# Substitutions in a minibinder against a Flavobacterium DUF1643 protein

The binder covers a largely hydrophobic surface of a DUF1643 domain-containing protein from Flavobacterium, formed by helices, strands and loops and edged with lysines. All structures and effects here are computational: a prediction, not an assay, decides each outcome.

Target: MSKPIYKHQDFIINKDYERTEQKRYWLELTINNDCTENIIVIMKNPSRATLEVSDKTVFNVCNYIFKNKNDRAELKNIGKIIILNLIPFYETYSKELVALKDEIIDLANLEVIKNYTSKDSRVIIA

Starting binder: MDDRFKEAIIIAAIFMDAEEEIEYEVYENDPEKRKEAEEKYEKYEKMMDKMQKLFIEFIQDENSGDKEAADEKLKKLQELAKEMKKLLAN

Folding the sequences together gives this model.
Amino acid sequence: MSKPIYKHQDFIINKDYERTEQKRYWLELTINNDCTENIIVIMKNPSRATLEVSDKTVFNVCNYIFKNKNDRAELKNIGKIIILNLIPFYETYSKELVALKDEIIDLANLEVIKNYTSKDSRVIIA
Amino acid sequence: MDDRFKEAIIIAAIFMDAEEEIEYEVYENDPEKRKEAEEKYEKYEKMMDKMQKLFIEFIQDENSGDKEAADEKLKKLQELAKEMKKLLAN
């Protein structure tokens, strides 16, 4: 049995990220260049989502936001969906590291979270 | 200051890890065990809702410099993490 492959939806008009070989710090998905607000989605850790391939969580969050955008005032002006992670290591590397508390906390990742989250930021945990 | 943020992150990760464990239990074939798992999942969902709200408020309080409010949220997160650990132990 193979895992499903999730492609980024056609309504995503731009994708960008900052990553290394083993870590991803942020993924920006642009859905409307005329909308000025961001929604911040914090996941536990990155999975297979890249510029070319999505994952189940990212796919579902993007669907929710896009499908409800016109019906929900709080979503109407969202132009970017920004994916952050509690733990920046990709899922394969992070499963054994959760028990090693101090080794999984990445100071650069903490700064990324701080920089994206302001008092007025719209943030959800996925 | 970074230590408080790190602790909040670890608490949130505990909750997100627990979701996978508890969600798997709901597919139990034994009706009595499945009922127990469904009740456990309902408790988890209520605790997860509280954790999400507290975590987001904590981040916002920390970023605004409101140390007293951030401390209050962190203490509540710590208590909620203790409750989650008890739930997982059952």

The 90-residue binder lays helix 1 across target K44, L86, I105 and L110, and helix 2 along target T117, V123 and I125. Each step alters the parent sequence, meaning the best design so far. Substitutions always refer to the binder.

## Helix 1 and the neighbouring strand contact

Step 1 makes I9->L + I56->W. I9 rests on target L86 and L110, and I56 on target V123 and I125. The variant is expected to bind about as well as the parent sequence. The pose shifts: L9 keeps only L86, while W56 lies along target S121, R122 and V123. Binder M48 and M51 now reach I125, perhaps offsetting the losses.

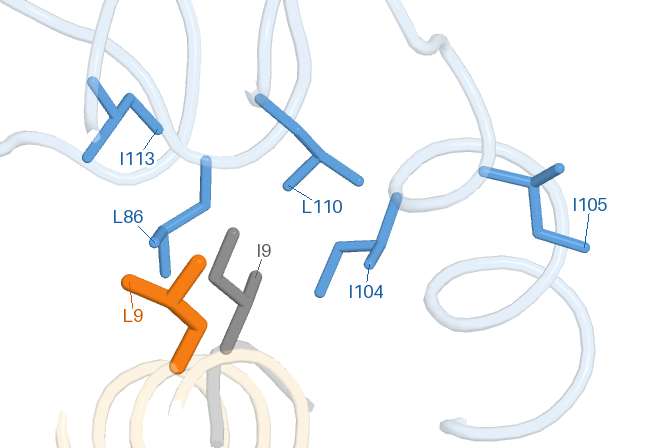
I9->L near target L86 and L110, with the old side chain gray, the new one orange and target residues blue. Each close-up shows one of several predicted models, with close polar atoms joined by dashes; some don't hold up in repeat predictions, and the text doesn't count them.

Step 2, D17->N, neutralizes an aspartate that pairs with target K44. The binder is predicted to grip about as tightly as before. N17 leans on target L97 instead, so the salt bridge seems dispensable here.

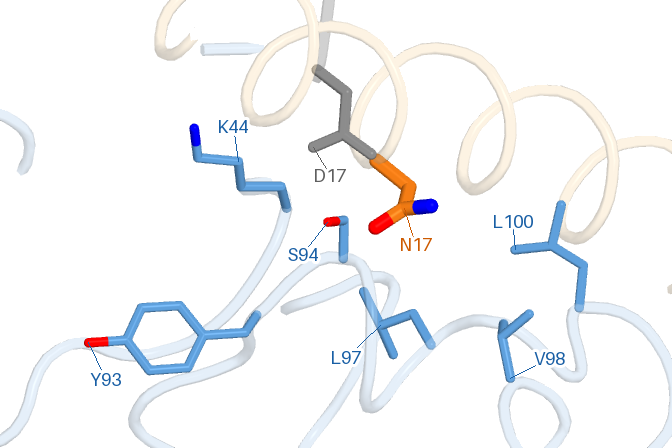
D17->N near target K44 and L97.

Step 3 is I10->Q + A13->P. I10 sits against target K101 and I105, while A13 grazes target L86 and I87. Predicted binding is impaired, and no reliable pose emerges. Glutamine gives up hydrophobic surface and proline interrupts helical hydrogen bonding; either could be responsible.

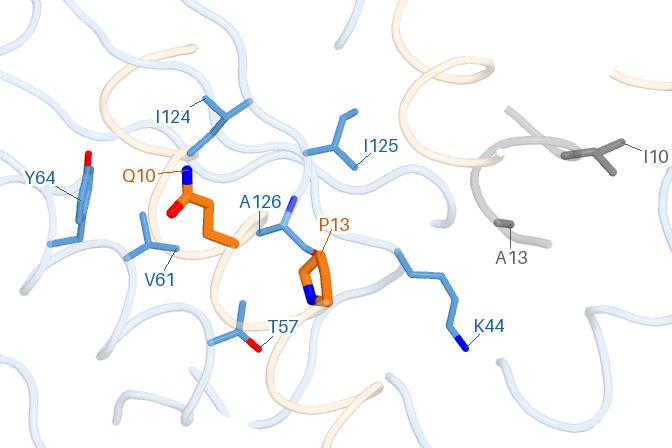
I10->Q + A13->P, with the variant laid onto the earlier pose and target K44, I124 and I125 among the residues drawn.

Step 4, D2->E + D17->N, alters the binder's salt bridges to target K114 and K44, respectively. Computed affinity barely moves. E2 lies near the like-charged target E111, while N17 hydrogen-bonds to K44, suggesting that a neutral amide can stand in for the acid.

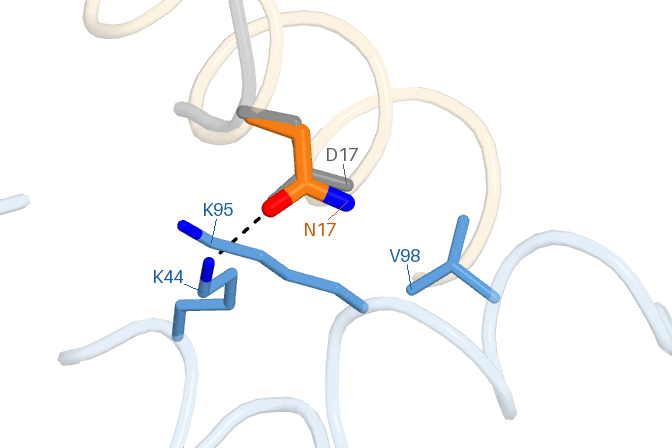
D17->N near target K44, K95 and V98.

Step 5, D2->A, removes just the acid paired with target K114. The variant is predicted to be an equally effective binder. A2 only brushes target L107 and L110. The lost bridge, near the helix end, is probably exposed to water and worth little.

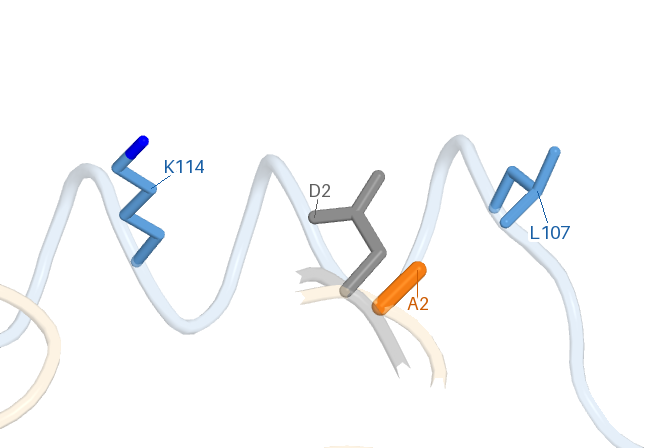
D2->A near target L107 and K114.

## Helix 3 and the faces of helices 1 and 2

Step 6, A70->I, enlarges a helix 3 residue with no lasting target contact. The variant is predicted to bind more avidly and becomes the parent sequence. I70 also stays clear of the target, and binder D2 loses its salt bridge, so the contacts do not explain the gain.

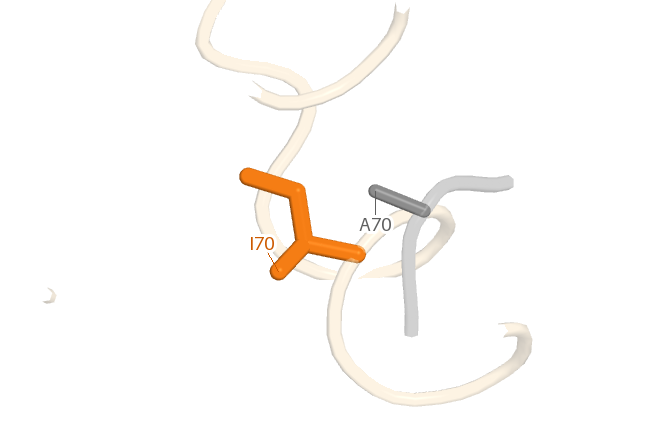
A70->I, with no target residue close enough to draw.

Step 7 makes I10->E + D17->Q, where I10 touches target I105 and D17 pairs with target K44. The binder is expected to grip more loosely than the parent sequence. In a shifted pose, E10 still meets I105, but Q17 leaves K44 for target V98. Placing a charge against a hydrophobic side chain may be costly, though the two substitutions cannot be separated.

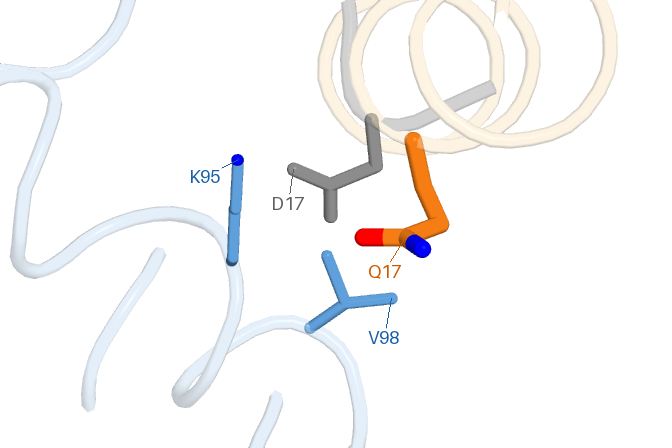
D17->Q near target K95 and V98, with the old binder laid onto the new pose.

Step 8, K6->R, replaces a lysine lying against target I105. Modelled binding is impaired. R6 keeps that contact, while binder N63 loses a hydrogen bond to the backbone of target K114. The charge is unchanged, so arginine's broader tip may fit less well.

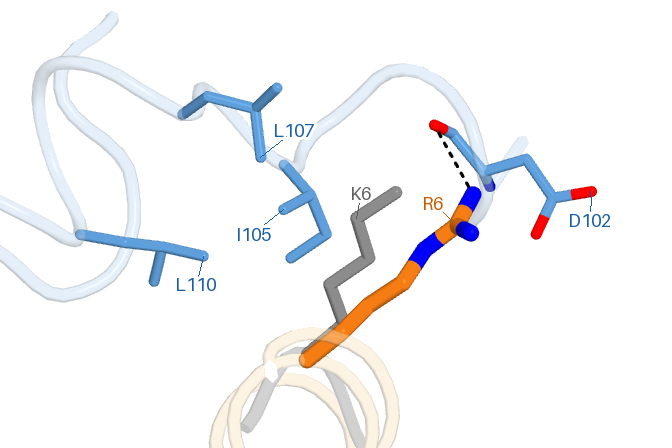
K6->R near target D102, I105, L107 and L110.

Step 9 is D2->Y + I56->E. D2 now rests on target L107, and I56 covers target V123 and I125. Predicted affinity moves downward. Y2 scarcely reaches target E111, E56 retains only V123, and binder F55 comes off target L86. A carboxylate on this hydrophobic strand is a plausible cause, although Y2 may contribute.

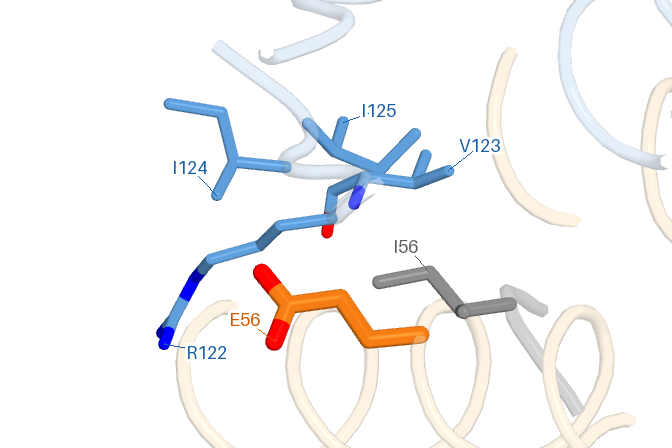
I56->E beside target V123 and I125.

Step 10 makes I10->N + M48->L. I10 contacts target I105, and M48 only skims target I125. The variant is predicted to be a far weaker binder, with no dependable pose. Asparagine is polar and a poor helix former. This is the third polar replacement at position 10 to accompany a loss, though none is tested alone.

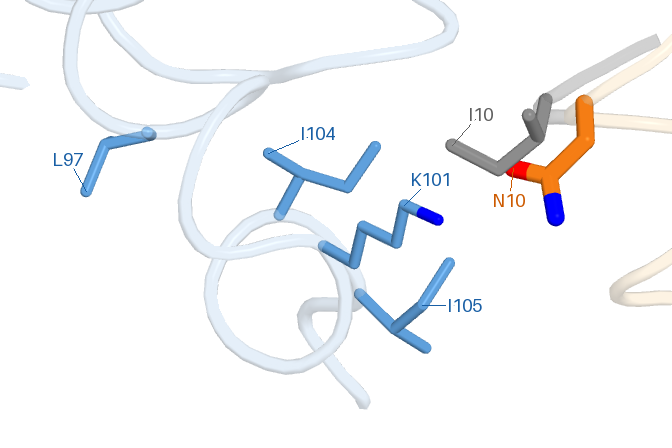
I10->N near target L97, K101 and I105.

## The target's K114 edge and L86 patch

Step 11 is A12->M + E62->I. A12 sits on target L86, and E62 hardly reaches target K114. The variant is expected to bind more avidly, and both substitutions enter the parent sequence. M12 only grazes L86, but I62 settles against K114 and binder N63 gains packing with target T117. Lysine's hydrocarbon stem can support a hydrophobic partner, which may explain the gain, but neither substitution is isolated.

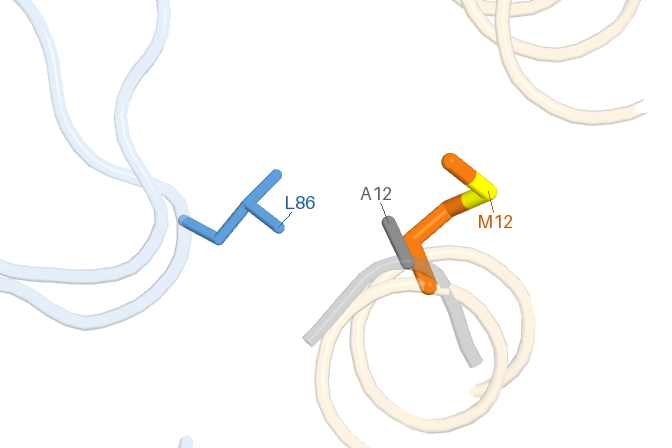
A12->M beside target L86.

Step 12 makes I56->V + N63->D. I56 covers target V123 and I125, while N63 hydrogen-bonds to the backbone of target K114 and T117. The predicted grip is about as tight as that of the parent sequence. V56 keeps both hydrophobic partners. D63 cannot donate side-chain hydrogen bonds but finds the backbone of target K119, which may compensate.

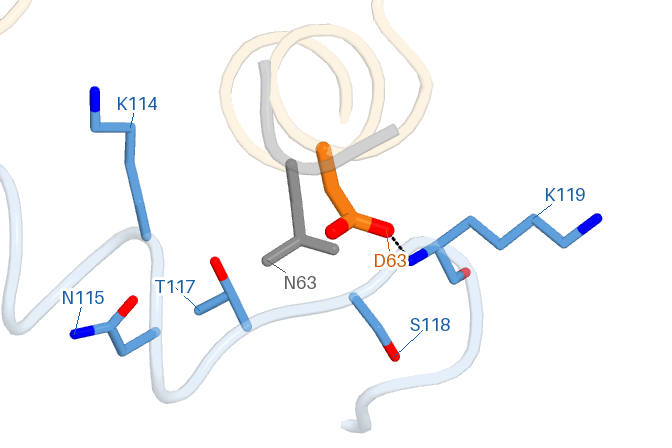
N63->D near target K114, T117, S118 and K119.

Step 13 is F5->I + Q60->H. F5 lies on target L110 and I113, and Q60 touches target K119 and hydrogen-bonds to the backbone of target S121. Computed binding is essentially unchanged. The pose shifts, bringing I5 onto target I105 and letting H60 hydrogen-bond to target T117. The new contacts apparently balance the old.

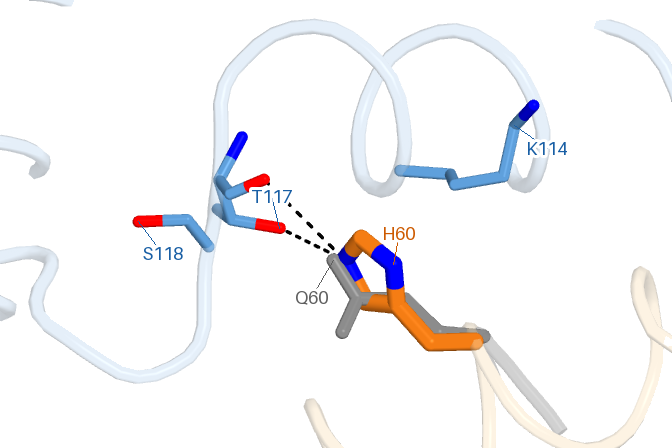
Q60->H near target K114, T117 and S118, with the old binder laid onto the new pose.

## The middle of helix 1

Step 14 makes K6->R + A13->G. K6 rests on target I105, and A13 lightly contacts target K44, L86 and I87. Predicted affinity moves sharply downward. R6 gains a salt bridge to target D102, yet helix 2 loses several contacts, and G13 only brushes L86. Arginine is already unfavorable alone in step 8, and glycine may add to the cost by loosening the helix.

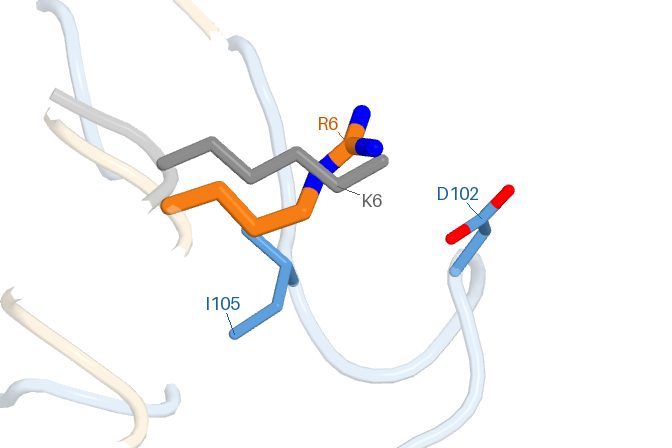
K6->R near target D102 and I105.

Step 15 is I9->T + I10->Y. I9 touches target L86, I105 and L110, and I10 only I105. The variant is predicted to be a stronger binder and becomes the parent sequence. T9 keeps all three partners. Y10 spans target L97, K101 and I105 and hydrogen-bonds to the L97 backbone, while binder E7 pairs with K101. Tyrosine's broad ring and hydroxyl plausibly suit this site, though T9 may share the credit.

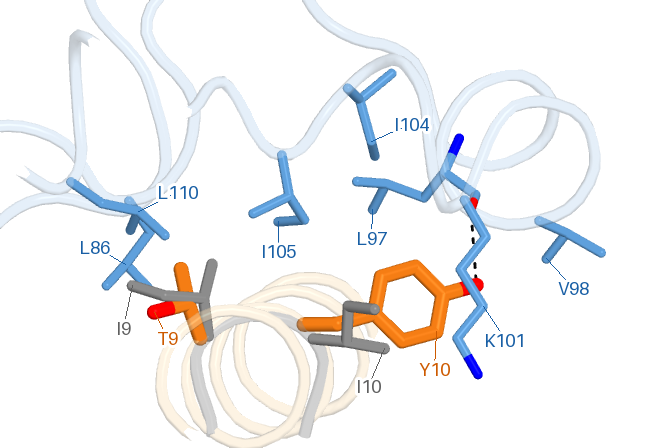
I9->T + I10->Y among target L86, L97, K101, I105 and L110.

Step 16 makes D17->Q + Y27->Q. D17 now pairs with target K44, hydrogen-bonds to target S94 and touches target L97; Y27 has no persistent target contact. The variant is predicted to bind less avidly than the parent sequence. Q17 hydrogen-bonds to K44 but loses S94 and L97, and Q27 stays off the target. Since asparagine is tolerated in earlier steps, glutamine may be too long, although it never appears alone.

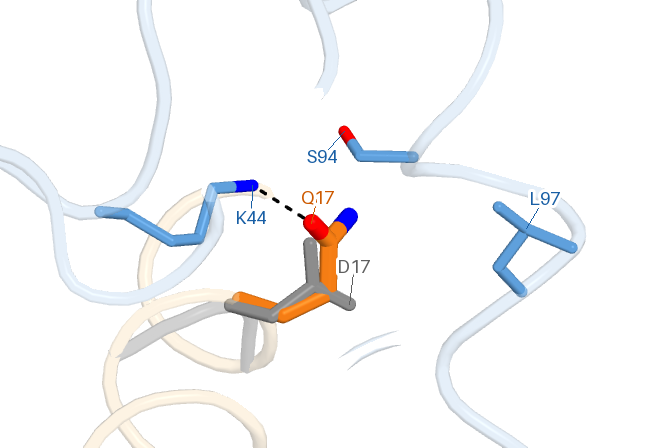
D17->Q near target K44, S94 and L97.

## What this surface asks of a binder

The best design comes from step 15 and carries I9->T + I10->Y + A12->M + E62->I + A70->I. It is predicted to bind far better than the starting binder, with a confidently modelled interface.

Final binder: MDDRFKEATYIMAIFMDAEEEIEYEVYENDPEKRKEAEEKYEKYEKMMDKMQKLFIEFIQDINSGDKEAIDEKLKKLQELAKEMKKLLAN

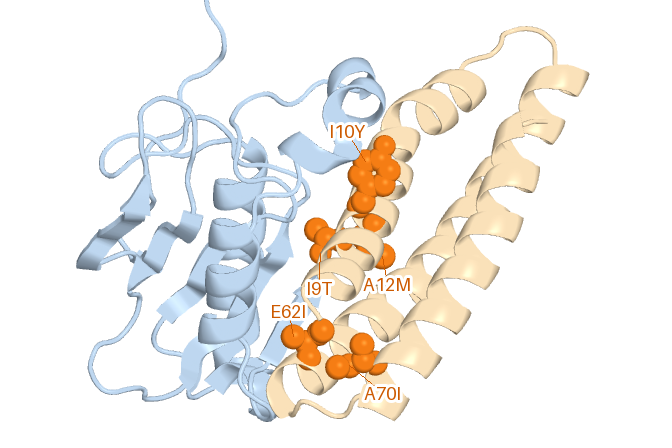
The final complex, with the target pale blue, the binder pale orange and side chains that differ from the start as orange spheres.

The predictions favor hydrophobic coverage: binder positions 5, 9 and 10 over the target's L86, I105 and L110 patch, and positions 16, 55 and 56 around target I125. The favored design has tyrosine at 10, threonine at 9 and isoleucine at 62, the last against target K114. It also has methionine at 12 and isoleucine at 70, whose roles the contacts leave unclear.

At the polar edges, the predictions favor lysine at binder position 6, a short aspartate or asparagine at 17 near target K44, and a hydrogen-bonding side chain at 63. The salt bridge from position 2 appears optional.

They argue against arginine at 6. On the evidence of paired substitutions only, they also discourage glutamine, glutamate or asparagine at 10, proline or glycine at 13, glutamine at 17 and glutamate at 56.